# Designing a minibinder against sporulation protein YqfC

The target is sporulation protein YqfC from an unclassified Candidatus Epulonipiscium.

Target sequence: MKKRLTQSGLSNMFKNFTSSIDGVNEAIIGLPLITITGSEDIRIENFSSIVEYSQNIIRLKTKSGIVSIVGENLLAKSMNQEAIVIKGKISGVSLK

Starting binder: PSELEELAEEIAEKIVDDPDIDLTEEQANALRNGINAALNGVPVIVNFEYESDDIEIVVEKLKEYLKEYGIKMDARYLGDGKLILLKLKQ

Co-folded model of the target and the binder:
């Protein structure tokens, strides 16, 4: 088993991929990166602060707007300055 | 339920029902939520939790369905059971 993609490796691959596309870099700078694992695990990177936190909605402020995660029994499993990991039944994600 | 949420569910259902594709319920849900987030302009990595050649087939068919709906979205297999979705501007 020689394939290992760490979370930071994924962010770098995403940035390298988007930087190779002309005209996309400026639109992507400041966007959150979301990693969805299974039905109950979502990780959000590149956010500034939590604006709203409840079992049914979590809103994160980013440089590009507010990311809203809608669902049931939502809970922040872990959080630091770089990322928040949310568990729960996720029904939708939006950015305004 | 928004129009984009309904669209994401419709596309995910076409992939789940495809005879060439065999996804677990958790994988199908992750894909649906990933498509929804990407349609809303949020870059997304969908982690299917294990490596499979079937993930490349999912990416290929997803691209076909997105084109059919007139949606400009890049979908690529990253390896290690993960795919990336990015809605393209303009």
């Amino acid at each position: 088993m020689k394939k290992r993609l760490t979370q930071s490796g994924l962010s770098n691959m995403f940035k390298n991929f988007t930087s190779s596309i002309d005209g996309v870099n400026e639109a992507i700078i400041g966007l959150p990166l979301i990693t969805i694992t299974g039905s109950e695990d979502i990780r959000i990177e590149n956010f500034s602060s939590i604006v709203e936190y409840s079992q049914n909605i979590i809103r994160l402020k980013t440089k590009s707007g507010i990311v809203s995660i809608v669902g049931e029994n939502l809970l922040a499993k872990s959080m630091n300055q770089e990322a928040i990991v949310i568990k729960g039944k996720i029904s939708g994600v939006s950015l305004k | 339920p928004s129009e984009l949420e309904e669209l994401a569910e419709e596309i995910a259902e076409k992939i789940v029902d495809d005879p060439d594709i065999d996804l677990t319920e958790e994988q199908a849900n992750a894909l649906r939520n990933g498509i929804n987030a990407a349609l809303n302009g949020v870059p997304v990595i969908v982690n299917f939790e294990y490596e499979s050649d079937d993930i490349e087939i999912v990416v290929e068919k997803l691209k076909e369905y997105l084109k059919e709906y007139g949606i400009k979205m890049d979908a690529r297999y990253l390896g290690d059971g993960k795919l990336i979705l990015l809605k393209l501007k303009q």

Every structure and outcome described here is a model's prediction, and none comes from experiment.

## Helix 2 and the nearby loops

The first variant makes three edits to the binder: A30->F, G79->Q and D80->S. A30, in helix 2, rests against target G38, while G79 grazes target L5 and D80 leans on it. For these edits, the model expects binding to fall sharply. It cannot place the variant with confidence. A phenyl ring may not fit where a methyl group meets the target's glycine, although any of the edits could be responsible. The starting binder remains the working design.

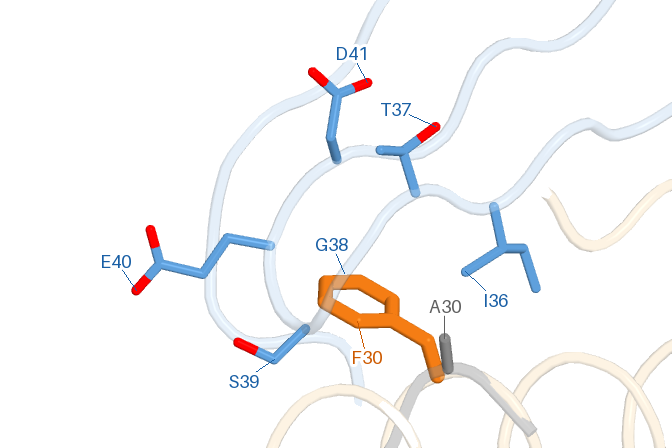
A30->F laid onto the earlier pose near target T37, G38 and S39, with the old side chain gray, the new one orange and target residues blue. Dashes in these pictures mark polar contacts in a single prediction; only those that persist from model to model count as bonds in the text.

The next variant combines E26->A, V42->W and V44->L. E26 meets target G38, the loop residue V42 lies against target I34 and L95, and V44, in strand 1, covers target I36. Following these edits, predicted binding is greatly reduced, and they are dropped. No reliable pose emerges. Both valines give way to larger side chains, which may crowd a closely fitted hydrophobic seam.

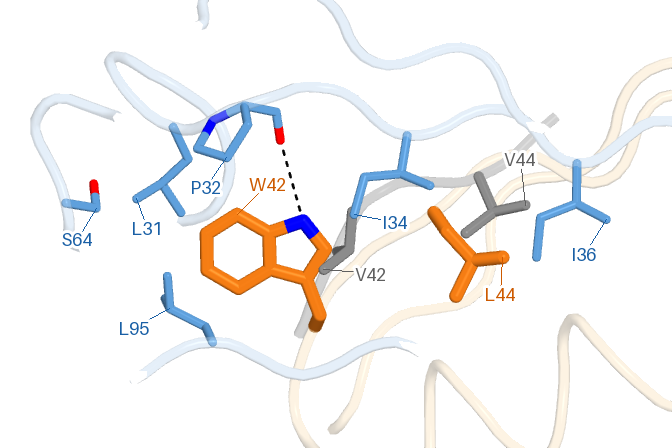
V42->W and V44->L beside target I34, I36 and L95.

E5->I alters a helix 1 residue that only brushes target S91, and E26->H replaces the glutamate beside target G38. By the calculation, the pair appears neutral and is not kept. I5 finds no lasting contact, while H26 stays against target G38 and hydrogen-bonds to target S39. The binder gains some packing elsewhere but loses the backbone hydrogen bond from its P43 to target I34, so gains and losses may cancel.

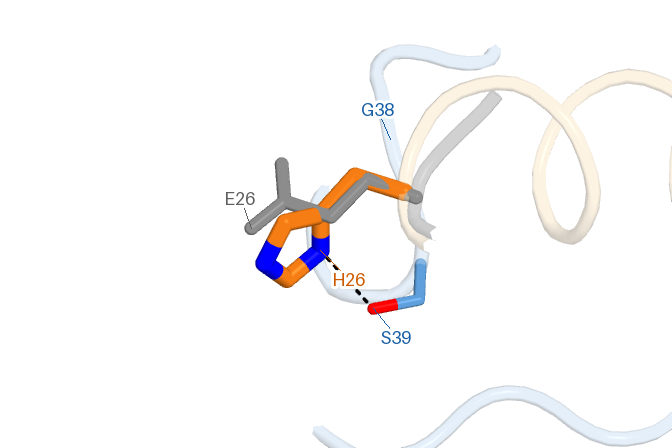
E26->H beside target G38 and S39.

## Strand 2 and the loop before strand 1

E51->A removes a loop charge that skims target K3, and R76->L replaces a strand 2 arginine lying against target F17. Built from the working design, this variant is predicted to be much the weaker binder and is discarded. Its position on the target is uncertain. Leucine might seem a natural partner for phenylalanine, but it lacks arginine's reach and charged tip, which may matter here.

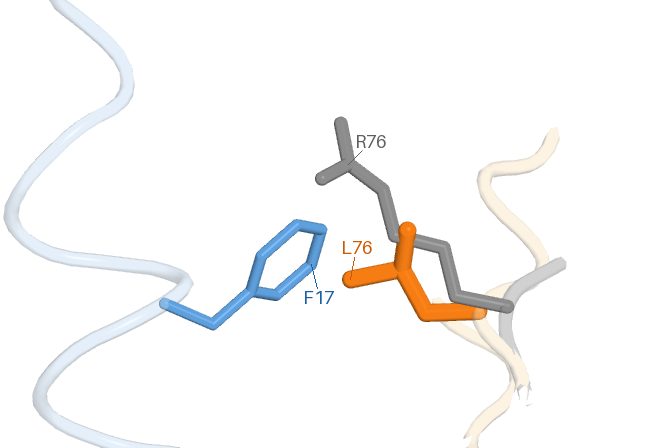
R76->L laid onto the earlier pose beside target F17.

E26->Q neutralizes the residue next to target G38. With it comes P43->F, at a loop proline that contacts target F14 and L31 and makes the backbone bond to target I34. The forecast is that this variant binds worse, so it is set aside. Q26 hardly reaches target G38. F43 keeps the backbone bond but turns to target I28 and L33, and the binder's I45 and K82 both lose target L10. The large ring probably disturbs the surrounding fit.

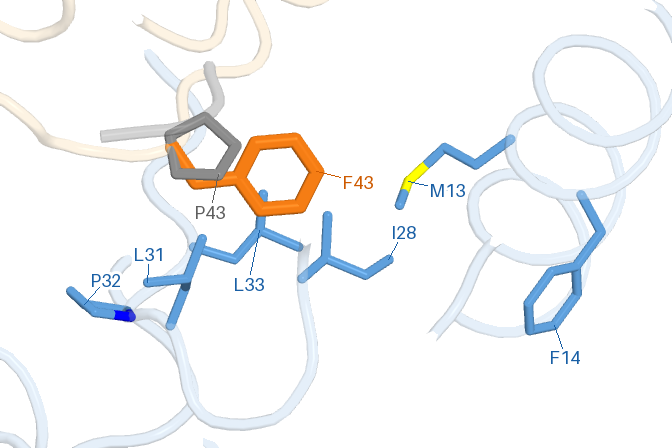
P43->F among target F14, I28, L31 and L33.

E26->Y and N29->H change helix 2 residues that touch target G38 and S39, respectively. Once both are in the sequence, predicted affinity is essentially unchanged, and the working design stands. Y26 makes only glancing contact. H29 stays against target S39 and adds a hydrogen bond to the backbone of target I90, while the binder's P43 loses its backbone bond. This end of the helix seems able to accommodate rings without profiting from them.

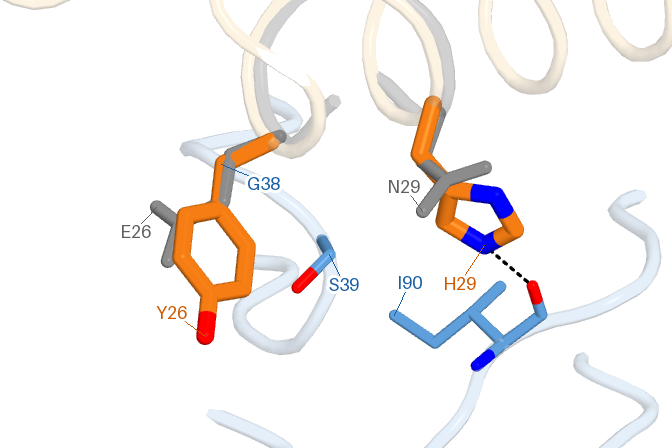
E26->Y and N29->H near target G38, S39 and I90.

N36->L replaces a helix 2 asparagine that hydrogen-bonds to the backbone of target V93, and P43->V replaces the proline against target F14 and L31. For this pair, the model expects binding to rise, and the variant becomes the working design. L36 just brushes target S91 and G92. V43 keeps both of the proline's packing partners but not its backbone bond. Elsewhere, the binder's V42 trades target I34 for V93 and S94, and its L86 reaches target I21. Hydrophobic repacking may outweigh the lost hydrogen bonds, though neither edit can be credited alone.

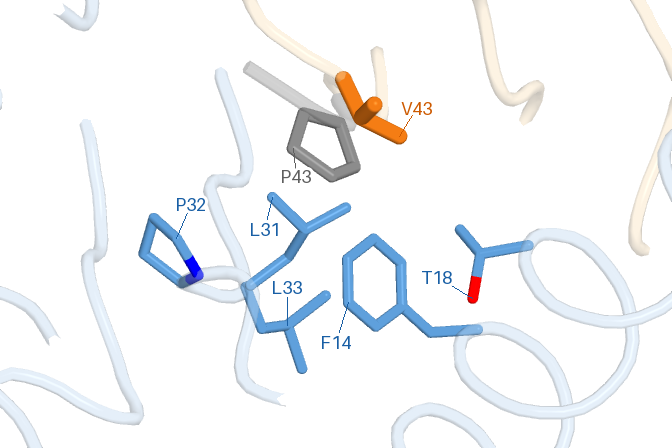
P43->V beside target F14 and L31.

## Helix 2 and the face of the sheet

A30->P and G34->A alter two small helix 2 residues, the first against target G38 and the second in faint contact with target I36. Following these edits, modelled binding is reduced, and neither is retained. Both positions keep their contacts. However, the binder's E26 loses the hydrogen bonds it makes to target S39 in the working design, and its N33 leaves target I36. A small shift of the helix could account for this.

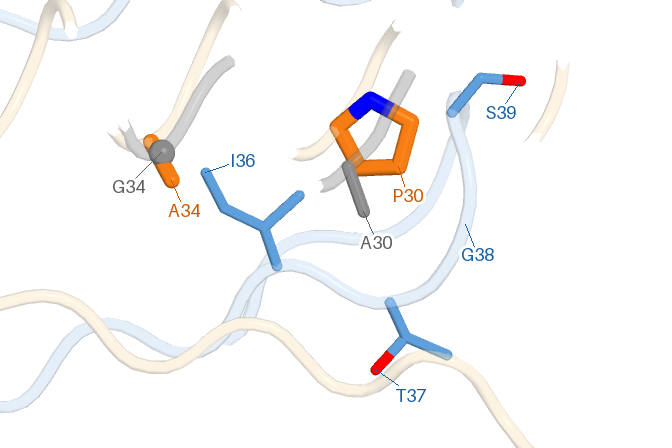
A30->P and G34->A near target I36, G38 and S39.

R76->L returns, now with D80->V and I84->Y. R76 lies on target F17, D80 touches target R4 and L5 and hydrogen-bonds to the L5 backbone, and I84, in strand 3, covers target F14 and F17. By the calculation, the set appears to compromise binding severely and is abandoned. The pose shifts, leaving all three new residues without a stable partner. Leucine at 76 has now accompanied two large losses, which casts suspicion on it without isolating it.

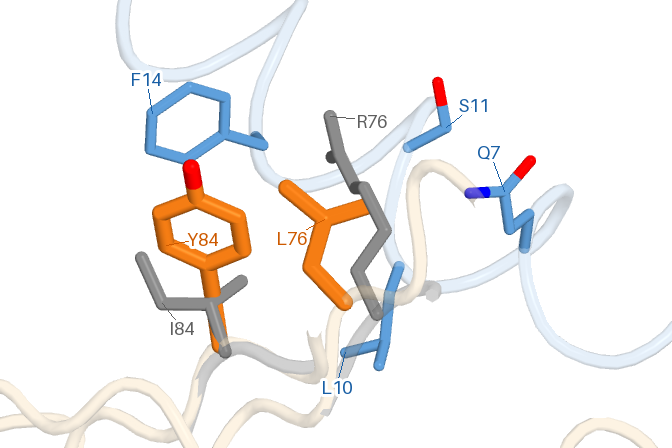
R76->L and I84->Y near target L10, S11 and F14, with the old binder laid onto the new pose.

A30->P, at the alanine facing target G38, is next paired with V43->P, which restores the proline beside target F14 and L31. Against the working design, this variant is the weaker predicted binder and goes no further. P30 still meets target G38, and P43 recovers the backbone bond to target I34. Yet the binder's E26 again loses its bonds to target S39, and N33 again leaves target I36. The recurrence suggests that P30 causes those lost contacts.

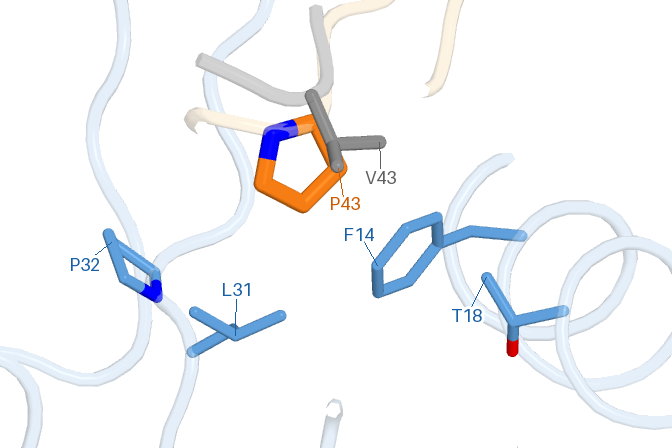
V43->P beside target F14 and L31.

A30->P and V43->P are then joined by A37->V, at a helix 2 alanine that scarcely reaches target V93. The forecast is that this variant binds better, and it becomes the working design with all three edits. V37 nestles against target I34 and V93, and P43 adds target L33. The binder's E26 still loses its bonds, but N29 now hydrogen-bonds to target S39 and the backbone of target S91. Only A37->V separates this variant from the previous one, so it accounts for the difference in this background. Its two extra methyl groups probably fill a hydrophobic gap.

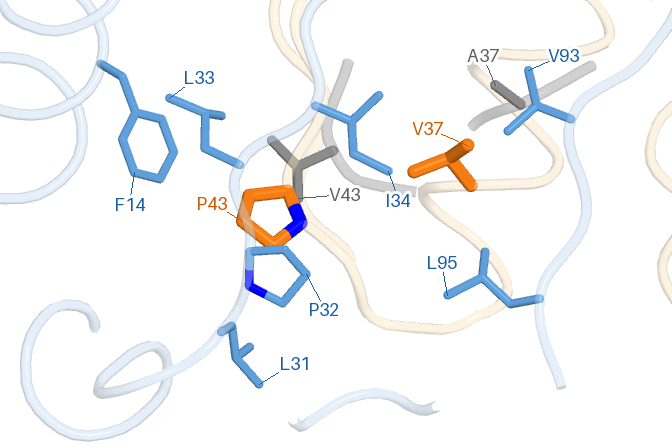
V43->P and A37->V among target F14, L31, L33, I34 and V93.

## Strand 1 and the patch around target F14 and F17

I45->R alters a strand 1 residue that touches target L10 and T35 and pairs with the backbone of target I34 and I36. L86->A shortens a strand 3 residue lying against target F17 and V24. Once these edits are in place, affinity is expected to be lower, and they are rejected. R45 preserves the strand pairing and the T35 contact but loses target L10, while A86 has no consistent partner. Both edits remove hydrophobic cover from the target's helical face, which is the likely cost.

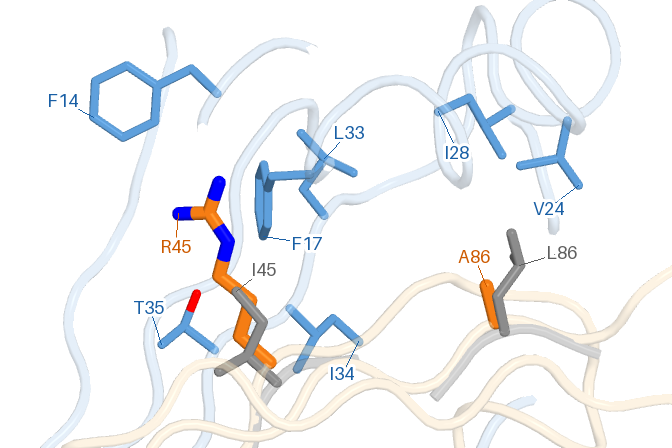
I45->R and L86->A near target F17, V24, I34 and T35.

G41->A adds a methyl group to a loop glycine that grazes target L31, and V44->T alters the valine against target I34 and I36. For this variant, the model expects binding to fall steeply, and the working design is kept. No dependable complex is found. Threonine has valine's shape but would put a hydroxyl between two isoleucines. Alternatively, the loop may need a backbone conformation that favors glycine.

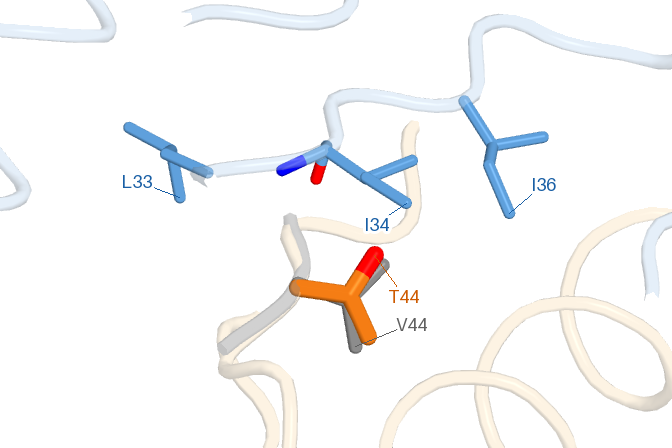
V44->T laid onto the earlier pose beside target I34 and I36.

Q27->I, R76->K and I84->Q come together. Q27, in helix 2, has no regular partner, R76 rests on target F17, and I84 touches target F14 and F17. Following these edits, predicted binding is about the same, and they are not adopted. I27 remains out of contact, and K76 only skims target S20. Q84 meets target N16 and F17 and hydrogen-bonds to target S20, perhaps compensating for the lost contacts with target F14.

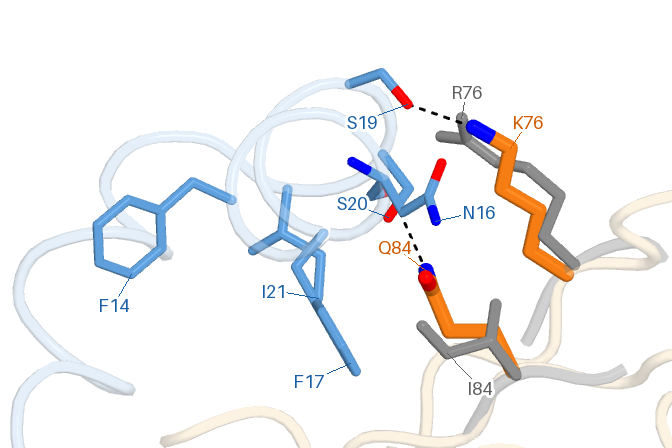
I84->Q and R76->K near target N16, F17 and S20.

I84->V and L86->I reshape two strand 3 residues, the first against target F14 and F17 and the second against target F17 and V24. By the calculation, the pair appears to boost binding, and both edits enter the working design. V84 keeps its partners despite being smaller, and I86 adds target F14 to its own. The two side chains may share the space over the target's rings more comfortably, and β-branched residues also suit a strand. Their separate contributions are unknown.

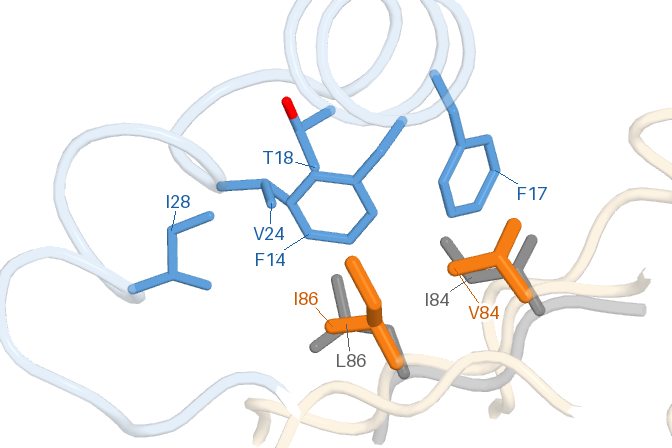
L86->I and I84->V against target F14, F17 and V24.

R76->M and L78->W both fall in strand 2. R76 lies on target F17 and now hydrogen-bonds to target S20, while L78 touches target M13. Relative to the working design, this variant is by far the weaker binder in the model and is discarded. M76 keeps target F17 but loses the hydrogen bond. W78 spreads over target L10, M13, F14 and F17, while the binder's I86 loses target F17 and its V42 loses target L95. The indole may displace its neighbors, so broader contact at one position need not improve the whole.

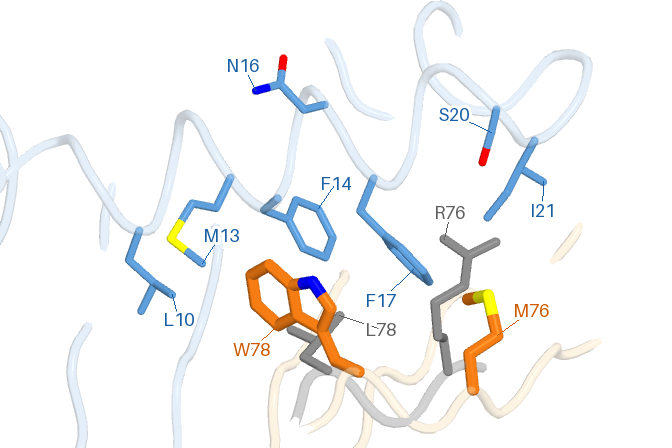
L78->W and R76->M among target L10, M13, F14, F17 and S20.

I45->V trims the isoleucine that now touches target L10, F14, L33 and T35, and L78->M replaces the leucine on target M13. The forecast is that this variant binds worse, so it is not carried forward. V45 keeps its backbone bonds, but its side chain retains only target T35. M78 adds target F17, and the binder's R76 loses its bond to target S20. As with arginine at 45, intact strand pairing seems unable to replace isoleucine's hydrophobic packing.

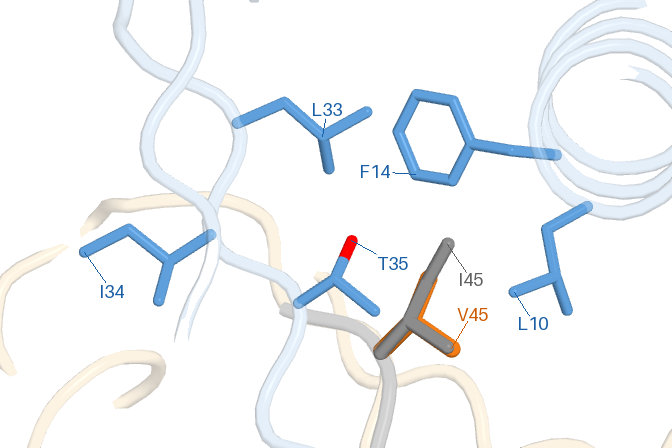
I45->V near target L10, F14, L33 and T35.

## The polar contacts of helix 2 and strand 2

N33->H replaces a helix 2 asparagine lying against target G92 and V93, and A75->I enlarges a strand 2 residue that grazes target F17. Once both are present, computed affinity is lower, and the working design stays. I75 remains marginal, and H33 only brushes target I36 and I90 to G92. The binder's N29 and R32 lose their hydrogen bonds to the backbone of target S91, and N29 also loses its bond to target S39. The ring may hold the helix away from these partners.

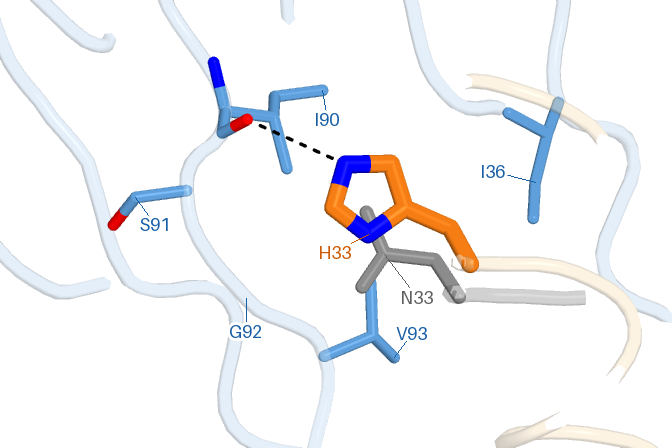
N33->H near target I36, S91, G92 and V93.

R32->F removes the helix 2 arginine that bonds to the backbone of target S91, and R76->K replaces the arginine that engages target F17 and S20. For these edits, the model expects binding to fall, and neither is kept. F32 makes no sustained contact, and K76 retains target F17 without the bond to S20. Either lost hydrogen bond could matter. Lysine at 76 was tolerated earlier, but alongside a Q84 that supplied its own bond to target S20.

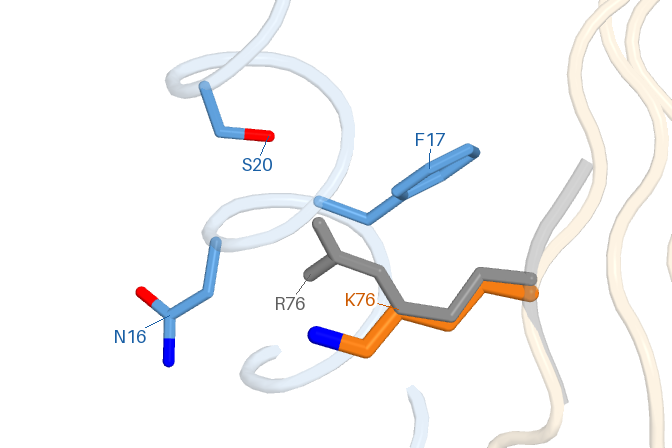
R76->K beside target N16, F17 and S20.

## The assembled interface

The best design overall carries A30->P, N36->L, A37->V, I84->V and L86->I. It is predicted to bind far better than the starting binder, and its interface is modelled with confidence.

Final binder: PSELEELAEEIAEKIVDDPDIDLTEEQANPLRNGILVALNGVPVIVNFEYESDDIEIVVEKLKEYLKEYGIKMDARYLGDGKLVLIKLKQ

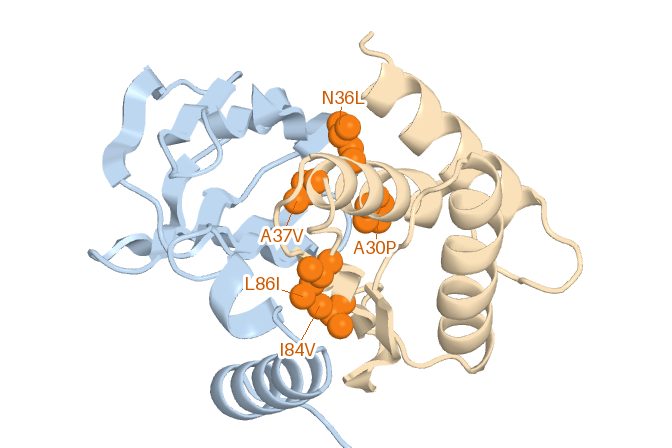
The final complex, with the target pale blue, the binder pale orange and the side chains that differ from the start as orange spheres.

## What YqfC asks of a binder

The predictions favor a binder whose strand 1 pairs with the target's backbone at I34, I36 and G38, flanked by closely fitted hydrophobic side chains. On one side, the binder's V37, V42 and V44 cover target I34, I36, V93 and L95. Valine in place of alanine at 37 is the one gain that a direct comparison isolates. On the other side, the binder's P43, I45, L78, V84 and I86 cover the patch around target L10, M13, F14 and F17. Medium-sized aliphatic residues suit this patch, with isoleucine preferred at 45.

At the margins, the predictions favor polar residues on the binder: N29 and R32 for hydrogen bonds to target S39 and S91, a compact N33 against target G92, R76 for target F17 and S20, and D80 for the backbone of target L5. Binder position 26 appears more forgiving.

The modelled losses argue against large aromatic rings at binder positions 30, 42, 43, 78 and 84, polar side chains at 44 and 45, alanine at 86 and uncharged hydrophobic replacements for R76. Because these edits all came in combinations, each warning is an inference. Overall, the predictions favor small adjustments that fill gaps while leaving neighboring contacts in place.